Student: The target is the bacterial nitrous oxide reductase accessory protein NosL.

Target sequence: MKYLKIVLALLLLATFADAADDPARKKPGPKDKCPVCGMFVAKYRDFVASVVFKDGSPAFFDGVKDLMKYYFEPAKYHPDKTTADIAAIYVTDYYTLKLIDGRQAYYVVGSDVYGPMGRELIPFAEEKAAKEFLKDHKGKSLLKFSEITPALLGTLD

Starting nanobody sequence: EVQLVESGGGLVQPGGSLRLSCAASGFTFSSAIMSWVRQAPGKGLEWIGRITPSGYAYYNPSLKSLVTISRDNSKNTLYLQMNSLRAEDTATYYCARIPPNRPSAPDIWGQGTTVTVSS

A model of the two together, with the target as the first chain:
Amino acid sequence: MKYLKIVLALLLLATFADAADDPARKKPGPKDKCPVCGMFVAKYRDFVASVVFKDGSPAFFDGVKDLMKYYFEPAKYHPDKTTADIAAIYVTDYYTLKLIDGRQAYYVVGSDVYGPMGRELIPFAEEKAAKEFLKDHKGKSLLKFSEITPALLGTLD
Amino acid sequence: EVQLVESGGGLVQPGGSLRLSCAASGFTFSSAIMSWVRQAPGKGLEWIGRITPSGYAYYNPSLKSLVTISRDNSKNTLYLQMNSLRAEDTATYYCARIPPNRPSAPDIWGQGTTVTVSS
């Protein structure tokens, strides 16, 4: 029973083969819920974000805002998890719709583009794309991952 | 009424080139993200690429070397330049508008223009 479910999940990931070559499951299935807001994440794949823990398990989010809320306080949502347990972070590049490394991405805040939960951080693989989006969508600031703070998240609610 | 009207399709020999146009009306074209999509006979939709209001284009990697998307905001017109055409490029080509809040889901489509690459 357990091995059949694992095999089926891997086969589903293979049917959605993207440019990403990470063997960990990077895409939400139809039953994956955001731990922060409770919404089914697969319905919002344009904004999907995820963490991969050191044990290889994923958590999926319907946007960067909820991923960052989780990142700063994982135990609030999953009591046995800490930020140190997070091995990788993935976000969806706004223009290419490809999964990219969330720690290396550029984020535009304060734009006229809303995510599933309202105001959002919009991620890009390349700084040039982020600067263009900032201009095109009246963004207020461009940030790196390390510049995202809990105080900033509070302004997005 | 919002309208997108594609033109420039037709019969072309393998190795040939073709430029498709899409005339837009009924919305502020210069502020819209626009896209080209194609559908080969009996197949699903295949994304070709999209272009930002300021003219920066993003492509399906499998097609990047074969196509160029451009726009002329003063003429409310979107273009698709295709080169080195092959039989597998036979399809109906659609112009589409991309809503900013659902970038994977075009909200307005043209009727399409058919390109046939005959070997």

Tutor: All the structures and outcomes here are computed predictions, with no experimental measurement behind them.

Student: Numbering each chain sequentially, without an antibody scheme, what does S104P do in the binder's CDR3?

Tutor: It is expected to hurt. Ser104 hydrogen-bonds to target Asp46 through both backbone and side chain, whereas the proline candidate cannot be placed reliably on the target. Proline has neither a backbone NH nor a hydroxyl, which probably costs it those bonds.

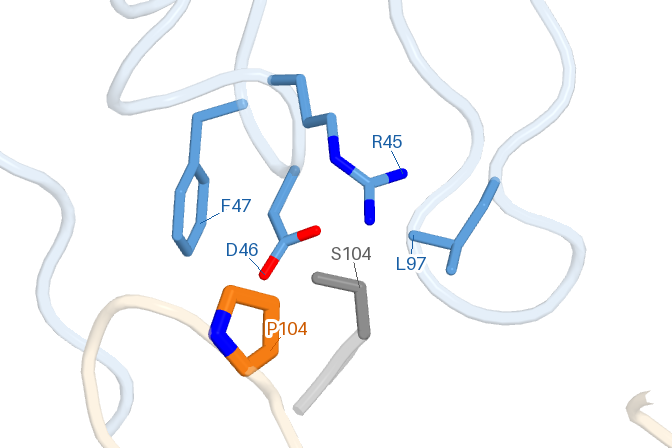
S104P overlaid on the reference pose near target Asp46, with the old side chain gray, the new one orange and target residues blue. These views use one predicted model apiece and draw its polar contacts as dashes; the description keeps to bonds found in a majority of the models.

Student: What about T52D+S54K in CDR2?

Tutor: This candidate is a poorer predicted binder. Thr52 and Ser54 both hydrogen-bond to target Glu132, and Thr52 also lies against target Tyr95. The new pose is uncertain. Aspartate may repel the glutamate, but the two mutations' effects cannot be separated.

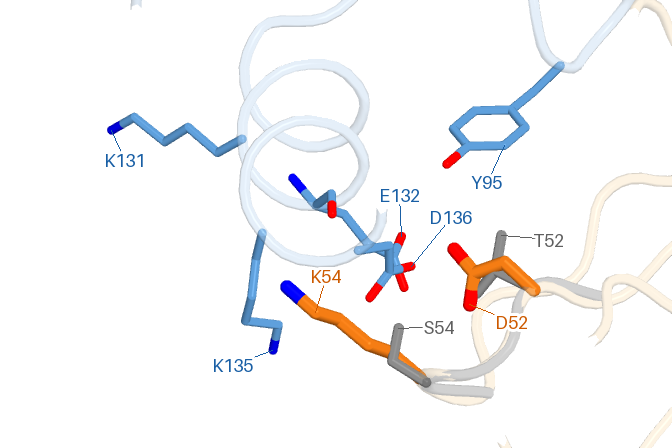
T52D+S54K overlaid on the reference pose near target Tyr95, Glu132 and Asp136.

Student: And Y58W, in the same loop?

Tutor: Predicted binding is poorer. Tyr58 rests against target Tyr95 and Thr96, and no dependable pose emerges with tryptophan. Its larger ring may not fit there.

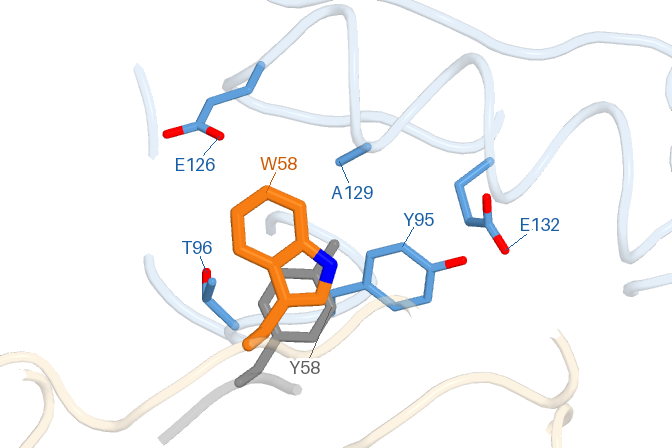
Y58W beside target Tyr95 and Thr96.

Student: How does P100Y in CDR3 fare?

Tutor: It is expected to hurt. Pro100 contacts target His137, and its backbone hydrogen-bonds to target Tyr94. The tyrosine candidate has no trustworthy placement, so the cause is unclear.

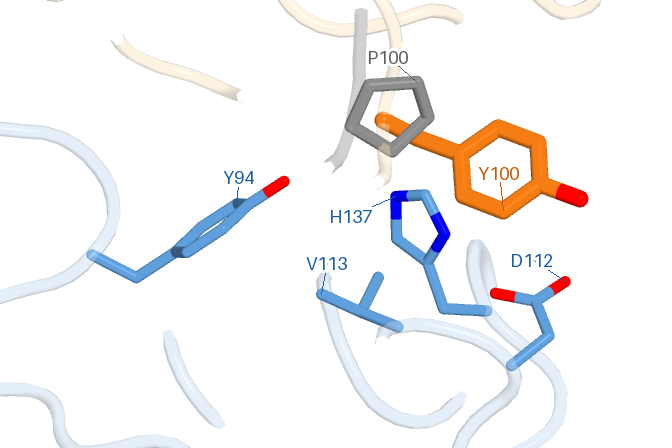
P100Y overlaid on the reference pose near target Tyr94 and His137.

Student: What happens with S54L?

Tutor: That gives a poorer predicted binder, with no settled pose. Leucine cannot replace the serine's hydrogen bond to target Glu132, and a hydrophobic group probably suits this charged helix surface badly.

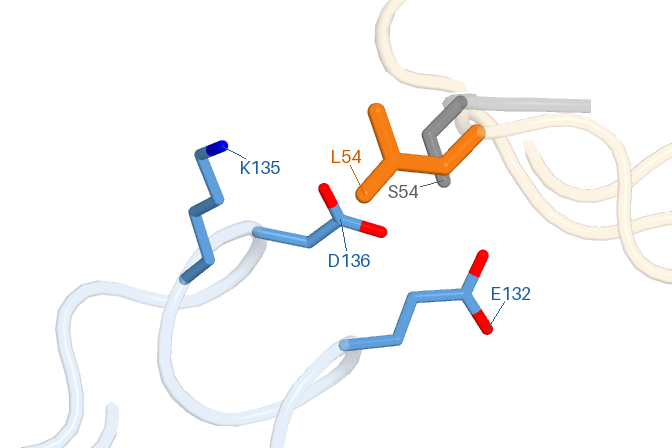
S54L near target Glu132, Lys135 and Asp136.

Student: And its neighbor, G55N?

Tutor: Predicted binding is about the same, so the starting design remains the reference. Gly55 only grazes target Glu132, and asparagine makes no lasting contact, so there seems little to gain or lose.

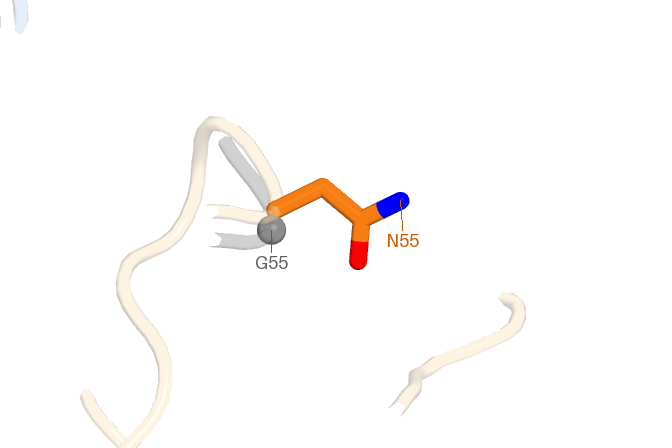
G55N, with no target residue close enough to draw.

Student: What does S54N do?

Tutor: It is expected to hurt. Where serine bonds to target Glu132, asparagine yields no reliable pose. Polarity alone appears insufficient, and the small size and reach of the serine hydroxyl may matter.

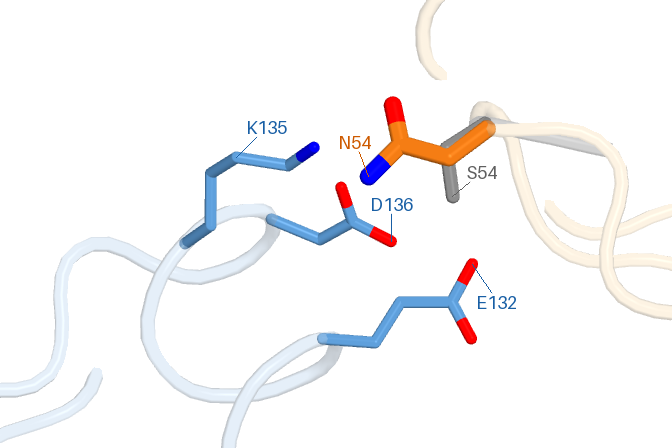
S54N overlaid on the reference pose near target Glu132 and Asp136.

Student: How about P53L in CDR2?

Tutor: This is a far better predicted binder and becomes the reference. Pro53 contacts target Asp136, while leucine reaches both Asp136 and His137. The binder shifts, its Pro100 leaves target His137, and its Arg102 gains a salt bridge to target Asp46. The longer side chain plausibly covers the helix better, though the repositioning may contribute too.

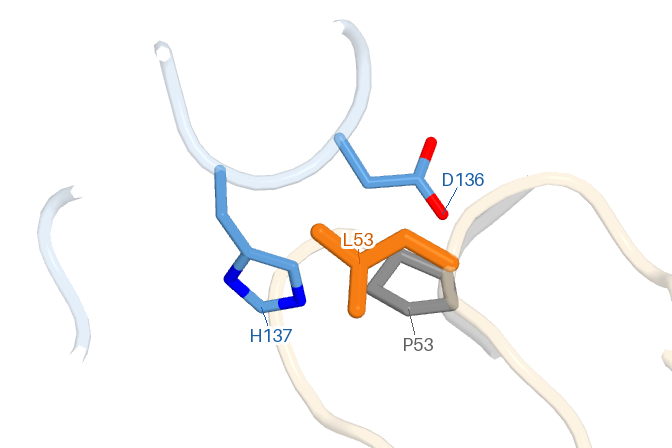
P53L near target Asp136 and His137, with the old binder overlaid on the new pose.

Student: What does P106L in CDR3 do to that reference?

Tutor: It is expected to help and is carried forward. Pro106 has no persistent contact, while leucine brushes target Lys5, Ile6 and Val7. Binder Asn101 also settles against target Tyr114 and recovers a hydrogen bond to its backbone that the starting design has. With leucine touching so lightly, the benefit may come through the loop's shape.

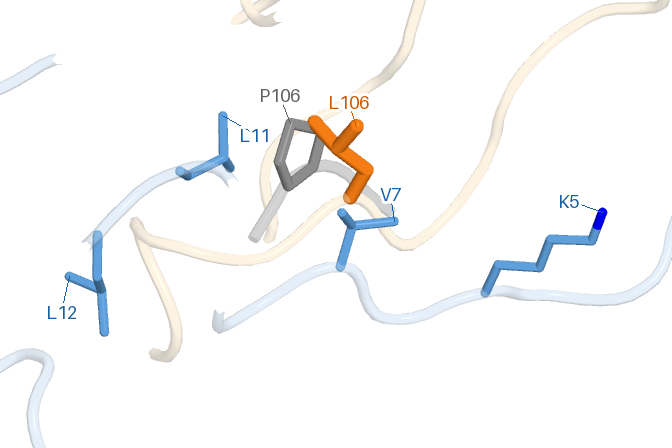
P106L near target Lys5, Val7, Leu11 and Leu12.

Student: And Y56T in CDR2?

Tutor: The result is a better predicted binder and the new reference. Tyrosine leans on target Glu132, whereas threonine hydrogen-bonds to it. The pose adjusts, and the backbone of binder Ser54 gains a bond to target Asp136. A short hydroxyl side chain seems well matched to this acidic helix.

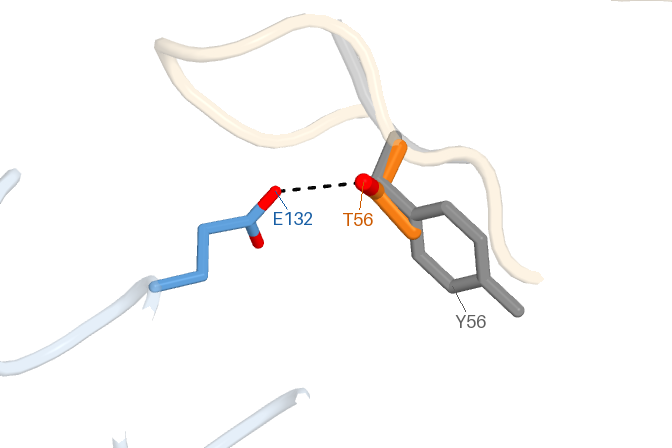
Y56T beside target Glu132.

Student: What about L106Y?

Tutor: It is expected to hurt badly. In the current reference, Leu106 skims target Ala9; tyrosine skims target Ile6 in an altered pose. Such faint contacts do not explain so large a loss.

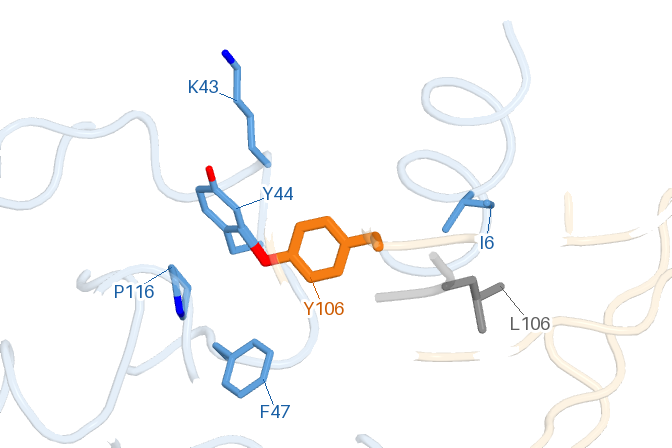
L106Y near target Ile6, Tyr44 and Phe47, with the old binder overlaid on the new pose.

Student: And L106I?

Tutor: Predicted binding is essentially unchanged, and leucine stays. The binder moves, trading a light touch on target Ala9 for one on target Leu12. Either aliphatic side chain appears acceptable.

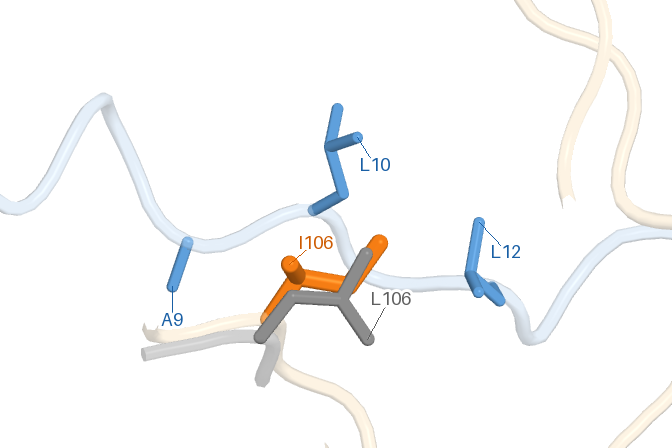
L106I near target Ala9, Leu10 and Leu12.

Student: How does L53Y compare?

Tutor: It makes a poorer predicted binder. Tyrosine contacts target Asp136 and His137 as leucine does, but binder Ser54 loses its backbone bond to Asp136. The ring may be too bulky to let its neighbor sit close.

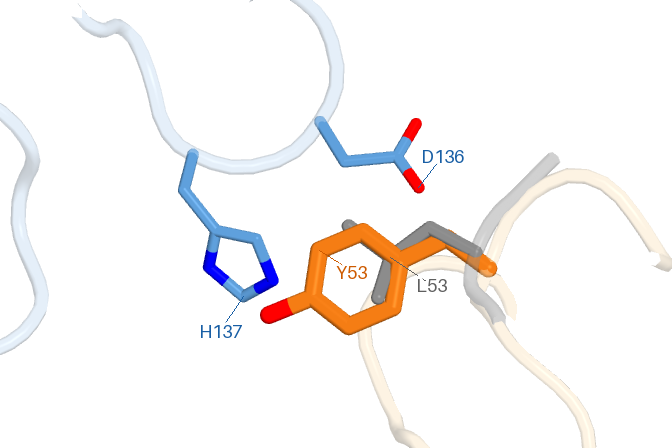
L53Y beside target Asp136 and His137.

Student: What about I33M+P100R, in CDR1 and CDR3?

Tutor: Together they are expected to help, and both enter the reference. Ile33 contacts target Tyr94, while methionine spans Tyr94 and Tyr95. Arg100 keeps the proline's backbone bond to target Tyr94 and adds packing against target Asp112 and Val113. Both long, flexible side chains reach more surface, but neither can be credited alone.

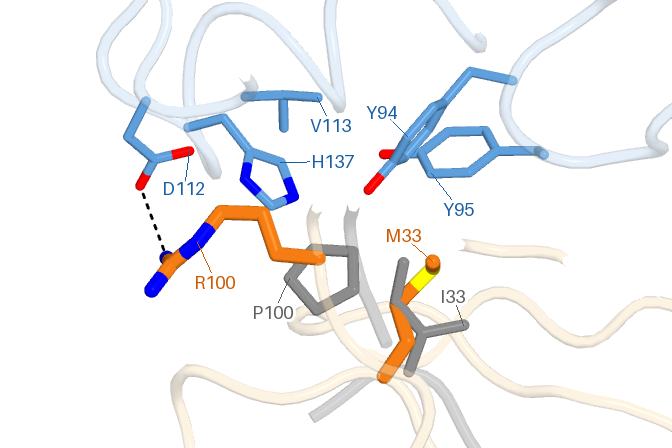
I33M+P100R near target Tyr94, Tyr95, Asp112 and Val113.

Student: What does S104R do?

Tutor: It leaves predicted binding about level, so serine stays. Arginine gives up the side-chain bond to target Asp46 but keeps the backbone one. In a shifted pose, it lies against target Arg45, Asp46 and Leu97 and bonds to the backbones of Arg45 and Leu97. These gains may merely offset the loss. Set beside proline, this suggests that the backbone NH matters more than the hydroxyl.

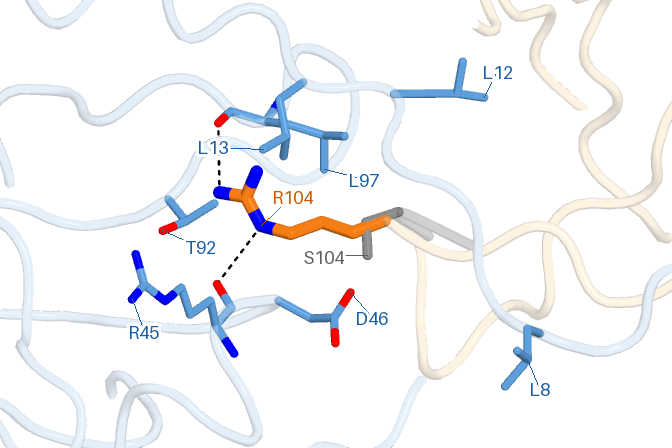
S104R near target Arg45, Asp46 and Leu97.

Student: And Y59R+P103G, in CDR2 and CDR3?

Tutor: That candidate is a far poorer predicted binder. Position 59 has no stable target contact with either residue. Pro103, however, nestles among target Asp46, Phe47, Tyr94 and Leu97, and glycine exchanges this for a backbone-to-backbone bond with target Tyr114. The binder repositions, and its Ser54, Arg100 and Asn101 lose hydrogen bonds. New contacts, including a salt bridge from binder Arg50 to target Asp46, do not compensate. Losing proline's packing and rigidity is the likely cause, although P103G is not isolated.

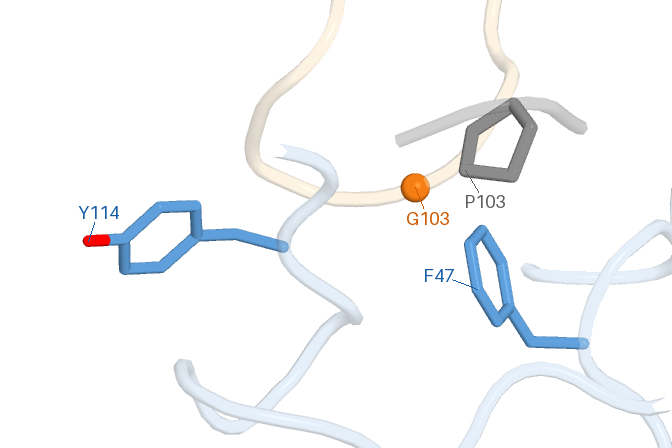
P103G near target Phe47 and Tyr114, with the old binder overlaid on the new pose.

Student: How does Y58I fare?

Tutor: It is expected to make little difference, and tyrosine is retained. Isoleucine keeps contact with target Tyr95 but not Thr96, and as the pose changes, binder Met33 leaves target Tyr94. An aromatic ring seems unnecessary here.

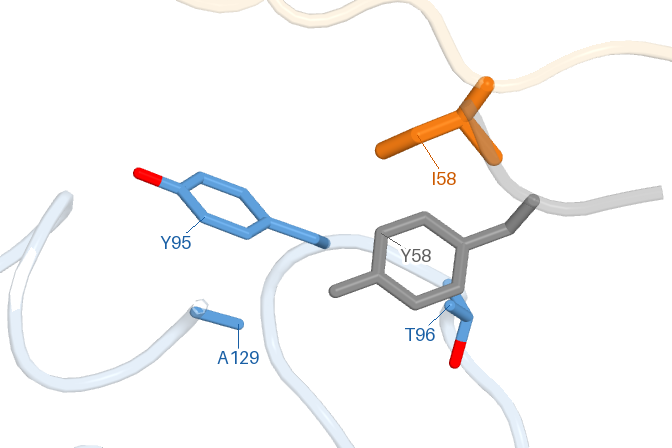
Y58I near target Tyr95, Thr96 and Ala129.

Student: What does L106Y do with Met33 and Arg100 present?

Tutor: Again it gives a much poorer predicted binder. Leucine lightly touches target Leu4 and Val7, while tyrosine finds no consistent partner. The binder shifts and its Arg50 gains contacts, but its Arg100 loses the bond to target Tyr94 and its Asn101 comes away from target Tyr114. Tyrosine may disturb how CDR3 sits as a whole.

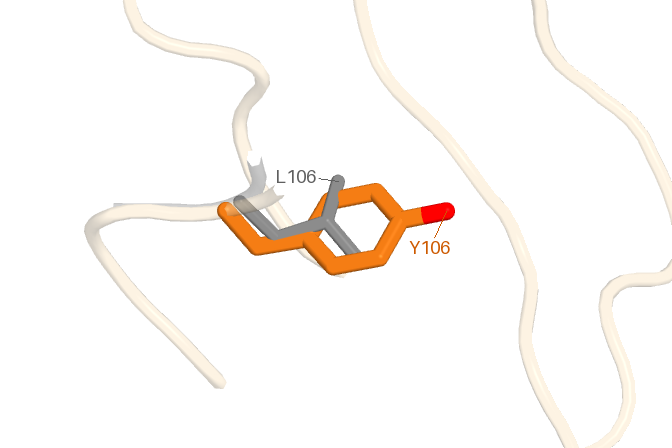
L106Y with the old binder overlaid on the new pose and no target residue close enough to draw.

Student: Which candidate ranks highest overall?

Tutor: The one carrying I33M+P53L+Y56T+P100R+P106L. It is a far better predicted binder than the starting design, and its interface is modelled with confidence.

Its sequence: EVQLVESGGGLVQPGGSLRLSCAASGFTFSSAMMSWVRQAPGKGLEWIGRITLSGTAYYNPSLKSLVTISRDNSKNTLYLQMNSLRAEDTATYYCARIPRNRPSALDIWGQGTTVTVSS

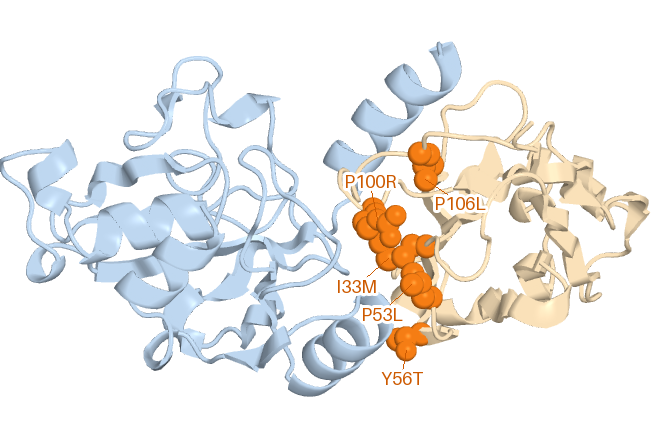
The whole final complex, with the target pale blue, the binder pale orange and side chains that differ from the start as orange spheres.

Student: So what does this target want from a binder?

Tutor: Along the target helix bearing Glu132, Asp136 and His137, the predictions favor small hydroxyl side chains at binder positions 52, 54 and 56, all bonding to Glu132. Among them, leucine at 53 covers Asp136 and His137.

Around target Tyr94 and Tyr95, they favor packing from binder Pro103, tyrosine or isoleucine at 58, and Met33 together with Arg100. Binder Asn101 bonds to the backbone of target Tyr114. Target Asp46 takes a salt bridge from binder Arg102 and a backbone bond from position 104, where serine or arginine serves. At binder position 106, leucine or isoleucine is preferred despite little direct contact.

The predictions argue against proline at binder positions 53, 104 and 106, tyrosine at 53, 100 and especially 106, tryptophan at 58, and leucine or asparagine at 54. T52D+S54K and Y59R+P103G are disfavored as pairs.